# Fitting a minibinder to a charged surface with an aromatic loop

A surface that mixes lysines, arginines and aspartates with aromatic rings poses an awkward problem: a binder must cover the greasy parts without stranding charges or pressing like charges together. The target here, a DUF3010 family protein from Saprospirales, presented such a site to a 69-residue, three-helix minibinder.

Target sequence: MKVCGIDLKGNDAVLVCLEGNIDDHHLIIEEVRKIKLGDALDQKSVIEFSENIKSFLEENEFDAVGIKARATKGRFAGGSVSFKMEGIIQTSSAAVEVIHAATIKAALKSLDTSAISSQIKAYQSDAYLAAAYLLKPKK

Starting binder: GMERLIRLIAEYGEAILEKRDTYSDKEIAEGLENAKDIAEDVLYQIDQGDMTLSEGEAKMESLIERVRQ

Co-folded model of the target and the binder:
């Protein structure tokens, strides 16, 4: 199974791509760690981000793509830039799931992350967990 | 330096906890989860050179003020 996990940080879509299953998987496309939205208030920057992220997801033919959800409600809700990127990614032809952080944490309590974590940047950790979640058998 | 930013991040969490008498336990837990995401986001942007330390401090100060209103 070939999957892409995404974590939206600042103006970046941070990526980890995996191939395999939950018990035996490895990094693929290691050279692409993030795709940047330049100026979020600039239309050309937004179009460029949309083209870059969609081409990446569609050309690599992932079986599933997962985005770590941000909180959407209340006085403590997340920032507008991440939701802009989330919405753009959801318009790709790839199979995109937005996954609550608590869902990822609960599903992966027993996962040994040490092998993959040693091969990625620290800021990619949550993207890895989103990707690993997609490798778990669905109920 | 980074010491002040770290103290502001902690102060933001404390400001949210002060609202336990106003908001439900669920709302407070969601607020603390968001605070974690905001703190990680600020630290990430400073590390990438996309945000200055002063900008990060100002953002945390503004968030603290908003919660305490």
């Amino acid at each position: 199974m070939k999957v892409c996990g995404i974590d939206l940080k600042g103006n970046d879509a941070v990526l980890v791509c995996l191939e395999g299953n939950i018990d035996d998987h490895h990094l693929i496309i290691e050279e692409v760690r993030k795709i940047k939205l330049g100026d979020a208030l600039d239309q050309k920057s937004v179009i460029e981000f949309s083209e870059n992220i969609k081409s990446f997801l569609e050309e690599n033919e992932f079986d599933a793509v997962g985005i770590k959800a941000r909180a959407t409600k209340g006085r403590f809700a997340g920032g507008s830039v991440s939701f802009k990127m989330e919405g753009i990614i959801q318009t790709s032809s790839a199979a995109v799931e937005v996954i609550h952080a608590a869902t990822i944490k609960a599903a992966l309590k027993s996962l040994d992350t040490s092998a993959i974590s040693s091969q990625i940047k620290a800021y990619q950790s949550d993207a890895y967990l989103a990707a690993a979640y997609l490798l778990k058998p669905k109920k | 330096g980074m010491e002040r930013l770290i103290r502001l991040i902690a102060e933001y969490g404390e400001a949210i906890l002060e609202k336990r008498d106003t908001y439900s336990d669920k709302e407070i837990a969601e607020g603390l989860e968001n605070a974690k995401d905001i703190a990680e986001d600020v630290l990430y942007q400073i590390d990438q050179g996309d945000m200055t330390l002063s900008e990060g401090e100002a953002k945390m100060e503004s968030l603290i003020e908003r919660v305490r209103q």

All structures and binding outcomes were predicted by computer, and none was measured.

At the start, the binder's second helix ran past target K9, G10, D12 and R70, while binder I16, Y23, N34 and V67 met the target loop bearing R75 and F76. Each variant added mutations to the template, meaning the best binder so far, and was compared with it.

## Variant 1

Swapped into the template, Y12->E + Q69->M left predicted binding about the same. Y12, in helix 1, had only grazed target F76, and E12 made no lasting contact. Neither residue at position 69 engaged the target, so little was at stake. The template stayed.

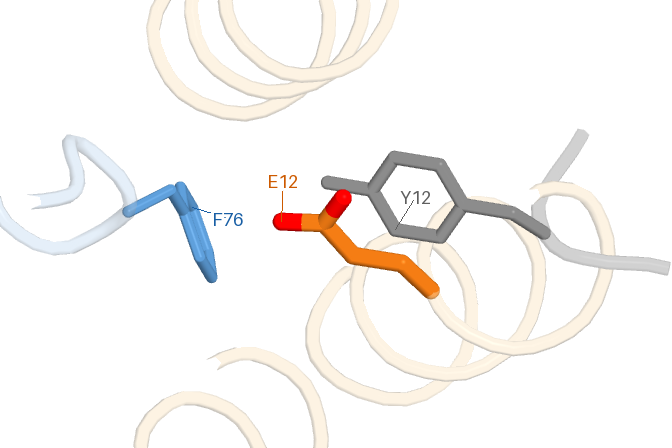
Y12->E beside target F76, with the old side chain gray, the new one orange and the target's residues blue. The close-ups each come from a single predicted structure, whose polar contacts are dashed; the discussion ignores those that don't recur across predictions.

## Variant 2

The modelled interface after G13->P + L17->R + E40->D was plausibly more stable, and this variant became the template. Positions 13 and 17, in helix 1, had no steady target contact before or after. The shorter acid at 40, in helix 2, still lay near the like charge of target D126. The contacts did not explain the gain.

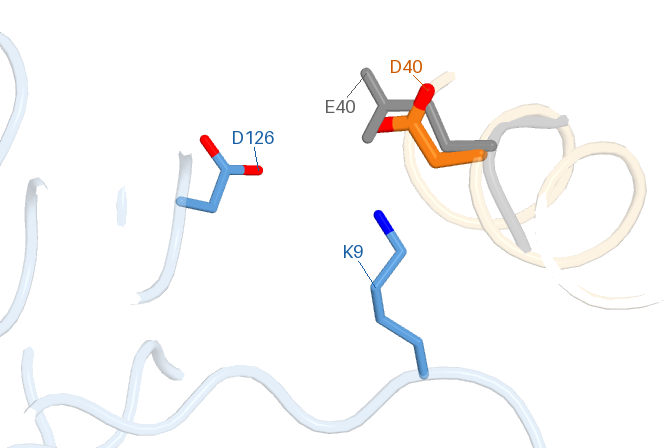
E40->D with target K9 and D126.

## Variant 3

Following Y23->K + N34->S + Y44->F, the complex showed greatly impaired predicted binding and could not be modelled confidently. In the template, loop residue Y23 had hydrogen-bonded to target R75. From helix 2, N34 had bonded to the backbone of target F76, and Y44 to target D12. Phenylalanine lacks tyrosine's hydroxyl, but any of the mutations could have been responsible, and all were dropped.

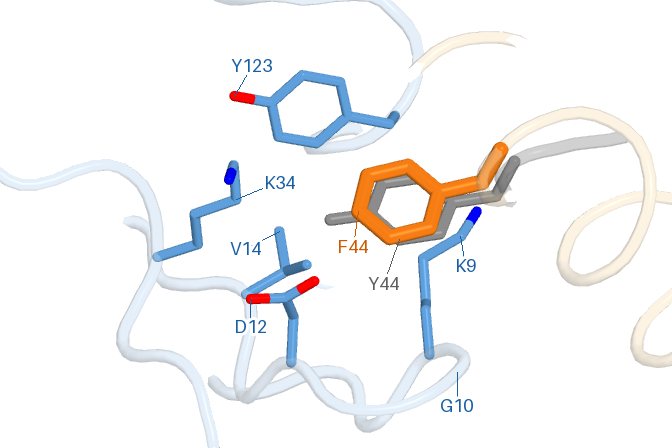
Y44->F among target K9, D12 and Y123.

## Variant 4

Introducing D37->E + Q45->M + S54->E did not appreciably alter computed binding, so the template stood. In helix 2, E37 kept the salt bridge to target R70 and added a hydrogen bond to the backbone of target A71. M45 rested against target G10 as glutamine had, while position 54 stayed out of contact. Preserving the existing roles may explain the tolerance.

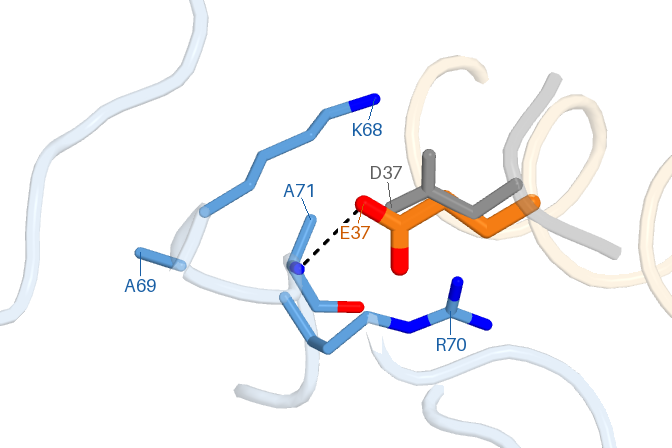
D37->E with target K68, R70 and A71.

## Variant 5

The interface after D37->Y + V67->L was predicted to be less stable, and neither mutation was kept. Y37 still leaned on target R70 but could not form aspartate's salt bridge, a plausible cost. L67, in helix 3, touched target F76 as valine had. Elsewhere, binder Y23 lost its hydrogen bond to target R75.

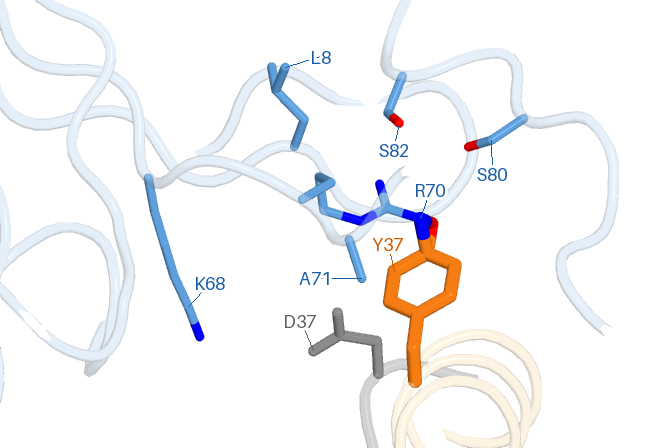
D37->Y with target K68, R70 and A71.

## Variant 6

Following Y23->H + E27->L, predicted binding fell sharply, no reliable placement emerged, and the pair was discarded. Y23 had lain against target R75 and F76 and hydrogen-bonded to the arginine, whereas E27, in helix 2, merely brushed the phenylalanine. Trading tyrosine for the shorter histidine was therefore the likelier cause.

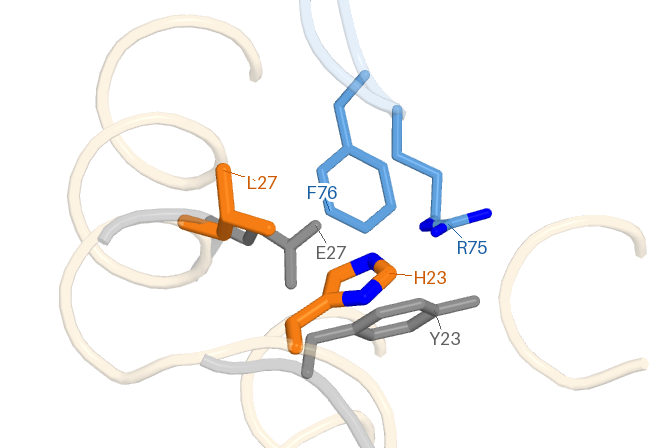
Y23->H + E27->L laid onto the template's pose, with target R75 and F76.

## Variant 7

Placed in the template, E27->R + E33->D + Y44->W + V67->A severely impaired predicted binding and was rejected. Y44 had nestled against target K9, D12 and Y123, and V67 against target F76, while the two glutamates made little or no contact. Tryptophan may have been too bulky or alanine too small, but the binder's placement was too uncertain to tell.

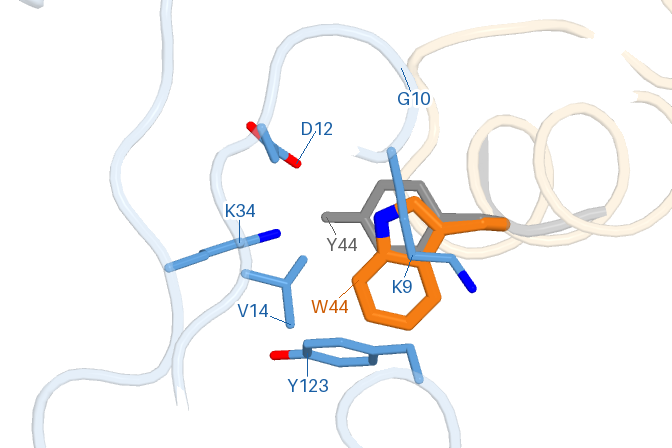
Y44->W laid onto the template's pose, with target K9, D12 and Y123.

## Variant 8

The modelled interface after I16->V + D50->E was plausibly as stable as before, and the template was retained. The smaller V16, in helix 1, still reached target F76. Loop residue E50 inherited aspartate's compromise: a salt bridge to target K36 beside the repelling target D12. Meanwhile, target R70 switched its salt bridge from binder D41 to binder D40.

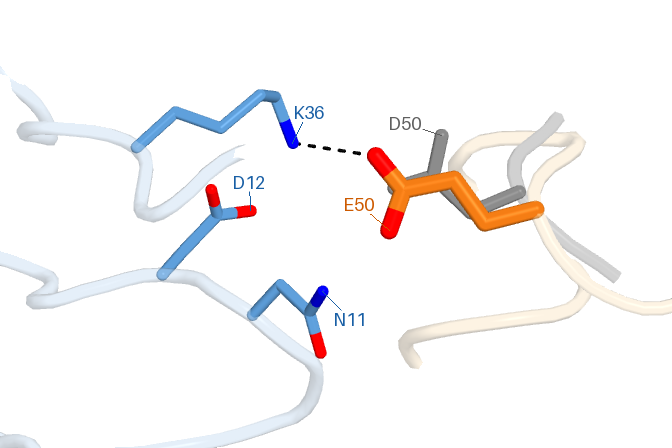
D50->E with target N11, D12 and K36.

## Variant 9

Following I28->W + A39->V, the complex showed improved predicted binding, and both mutations were carried forward. Neither helix 2 position held a target contact before or after, so the larger side chains may have acted by adjusting the binder's own packing. Binder A35 now met target F76 and binder T22 hydrogen-bonded to target R75, although binder N34 lost its bond to the target backbone.

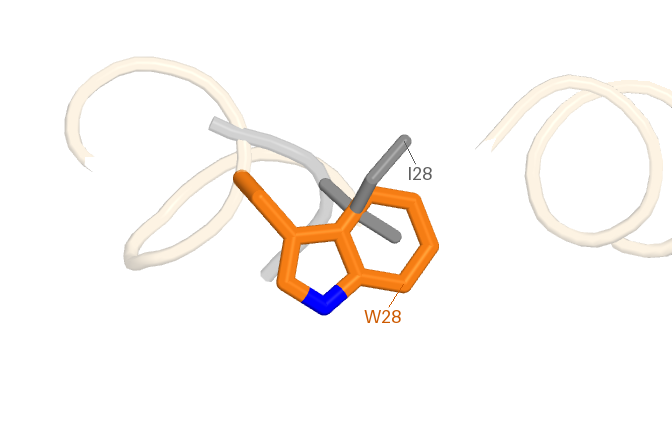
I28->W with the old binder laid onto the new pose and no target residue close enough to draw.

## Variant 10

Swapped into the template, M2->G + V67->M boosted predicted binding and was adopted. V67 had by now only skimmed target R75, whereas M67 lay against both target R75 and F76. Long, flexible methionine plausibly suited the arginine's hydrocarbon stem and the neighbouring ring. Position 2 made no lasting contact either way, though its contribution was not tested separately.

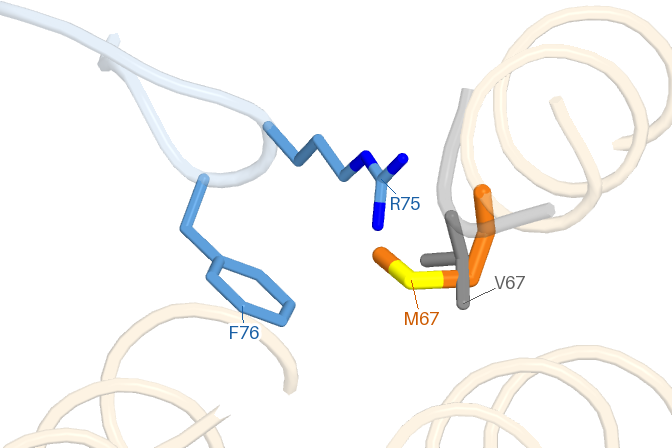
V67->M with target R75 and F76.

## Variant 11

The interface after I38->A + D41->Y was predicted to be far less stable, and the template stayed. In helix 2, I38 had covered target F76, and D41 had formed salt bridges with target K9 and R70. No dependable model of the complex emerged, perhaps because hydrophobic bulk and a complementary charge were removed together.

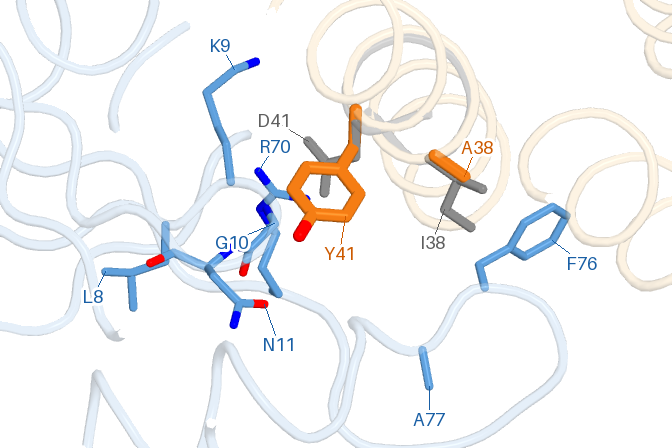
I38->A + D41->Y laid onto the template's pose, with target K9, R70 and F76.

## Variant 12

Following Y23->W + D41->E + Q45->R, computed binding was much weaker, and the variant was set aside. W23 still touched target F76, and R45 target G10. E41 kept its charge but gave up the salt bridges to target K9 and R70, instead hydrogen-bonding to the backbone of target G10. Side-chain length may thus matter at 41, although the other mutations could share the blame.

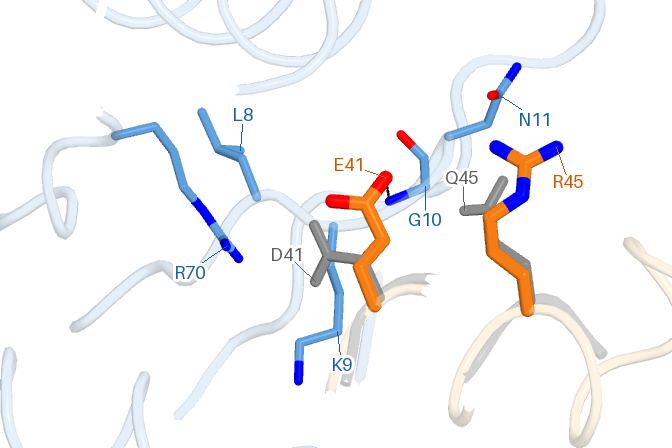
D41->E + Q45->R with target K9, G10 and R70.

## Variant 13

Introducing I9->M + D25->E + G56->A + M60->F strengthened predicted binding and gave a new template. These positions, spread over all three helices, had no persistent target contact in either form, suggesting an indirect effect. Binder Y23 regained its hydrogen bond to target R75, binder R66 bonded to that arginine's backbone, and binder D41 settled against target K9.

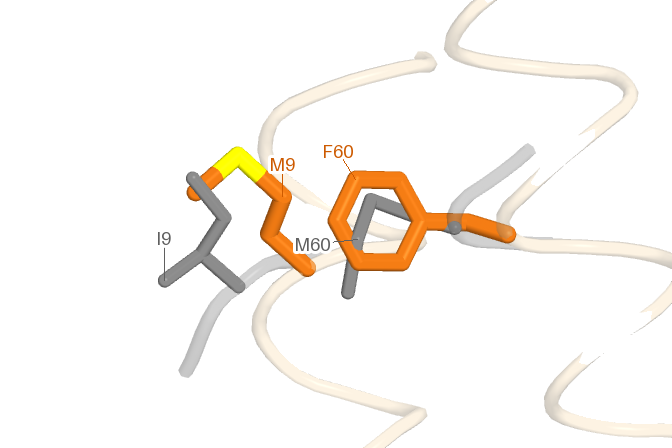
I9->M + M60->F, with no target residue close enough to draw.

## Variant 14

The computed interface after I16->G + Y23->F + D41->M + R66->F was far less stable, with no trustworthy arrangement, and nothing was kept. The mutations removed I16's side chain from target F76, Y23's hydroxyl from target R75, and D41's charge from target K9 and R70. They also replaced R66, in helix 3, which had bonded to the backbone of target R75 and A77. No single loss could be blamed.

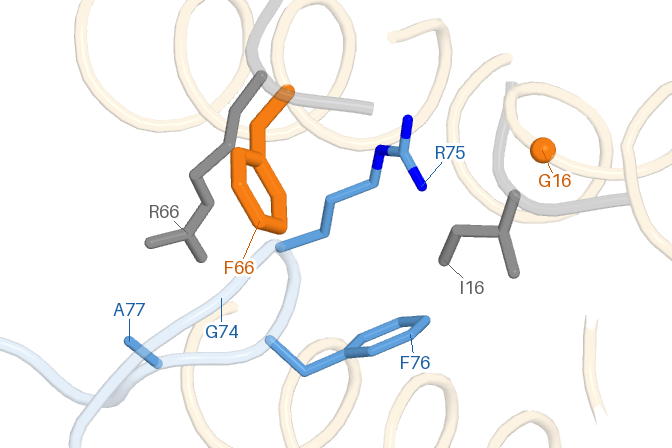
I16->G + R66->F laid onto the template's pose, with target R75, F76 and A77.

## Variant 15

Following E3->D + Y23->G + G31->A + N34->L, predicted binding dropped steeply, and the template was unchanged. Y23 and N34 had flanked target F76, G31 had lightly touched it, and E3 had no steady contact. Glycine at 23 removed both a ring and the hydrogen bond to target R75, a likely cost, though the variant could not be positioned reliably.

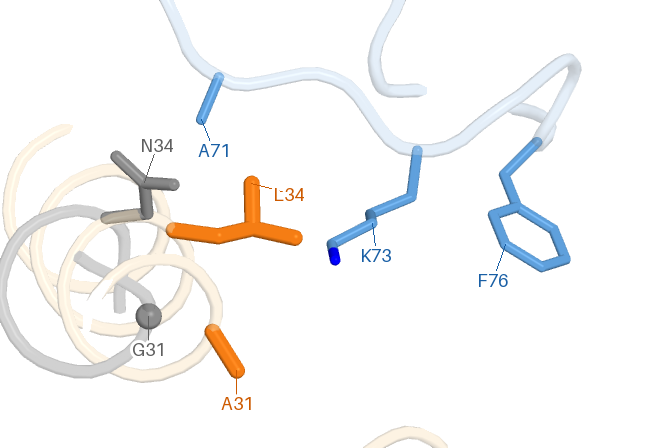
G31->A + N34->L with target A71, K73 and F76.

## Variant 16

Placed in the template, D37->Q + D50->Q impaired predicted binding and was not kept. D37 had paired with target K68 and D50 with target K36, each despite a nearby target aspartate. Q37 instead rested on target R70, while Q50 hydrogen-bonded to target D12 and the backbone of target N11. Together, the salt bridges apparently outweighed the repulsion that neutral amides relieved.

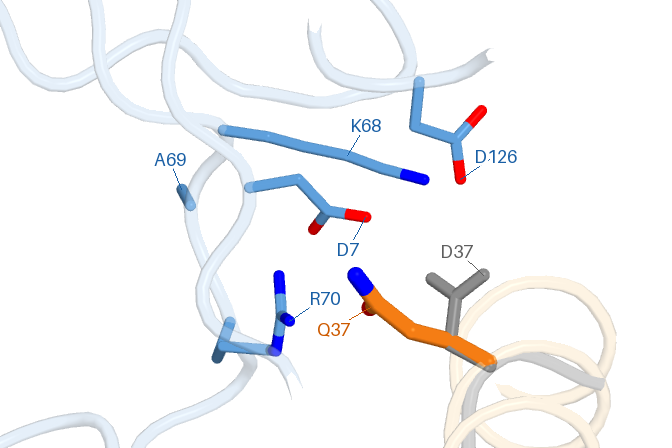
D37->Q with target K68, R70 and D126.

## What this target wants from a binder

The best design was variant 13, which also carried the mutations of variants 2, 9 and 10. Its predicted binding was far better than the starting binder's, and its interface was modelled with confidence.

Final binder: GGERLIRLMAEYPEAIREKRDTYSEKEWAEGLENAKDIVDDVLYQIDQGDMTLSEAEAKFESLIERMRQ

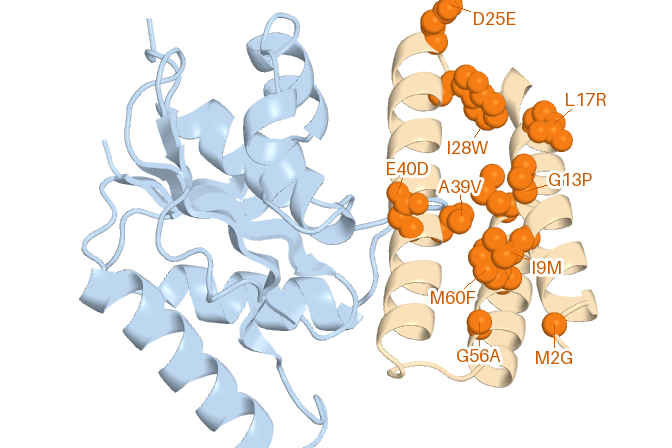
The final complex, with the target pale blue, the binder pale orange and side chains that differ from the start as orange spheres.

The predictions favored surrounding target F76 with binder I16, Y23, N34, A35, I38 and M67, a largely nonpolar set. Tyrosine at 23 offered both a ring and a hydrogen bond to target R75, methionine at 67 reached both target residues, and arginine at 66 bonded to their loop's backbone.

Across the charged patch, they favored aspartate at 41 for target K9 and R70, an acid of either length at 37 and 50, and tyrosine at 44 to cover target K9 and Y123 while bonding to target D12. Several predicted gains came from mutations outside the interface, so the binder's scaffold also deserves attention.

The predictions disfavored variants that neutralized those acids, lengthened D41, or replaced Y23 or Y44. Because mutations always came in groups, each preference remains an inference.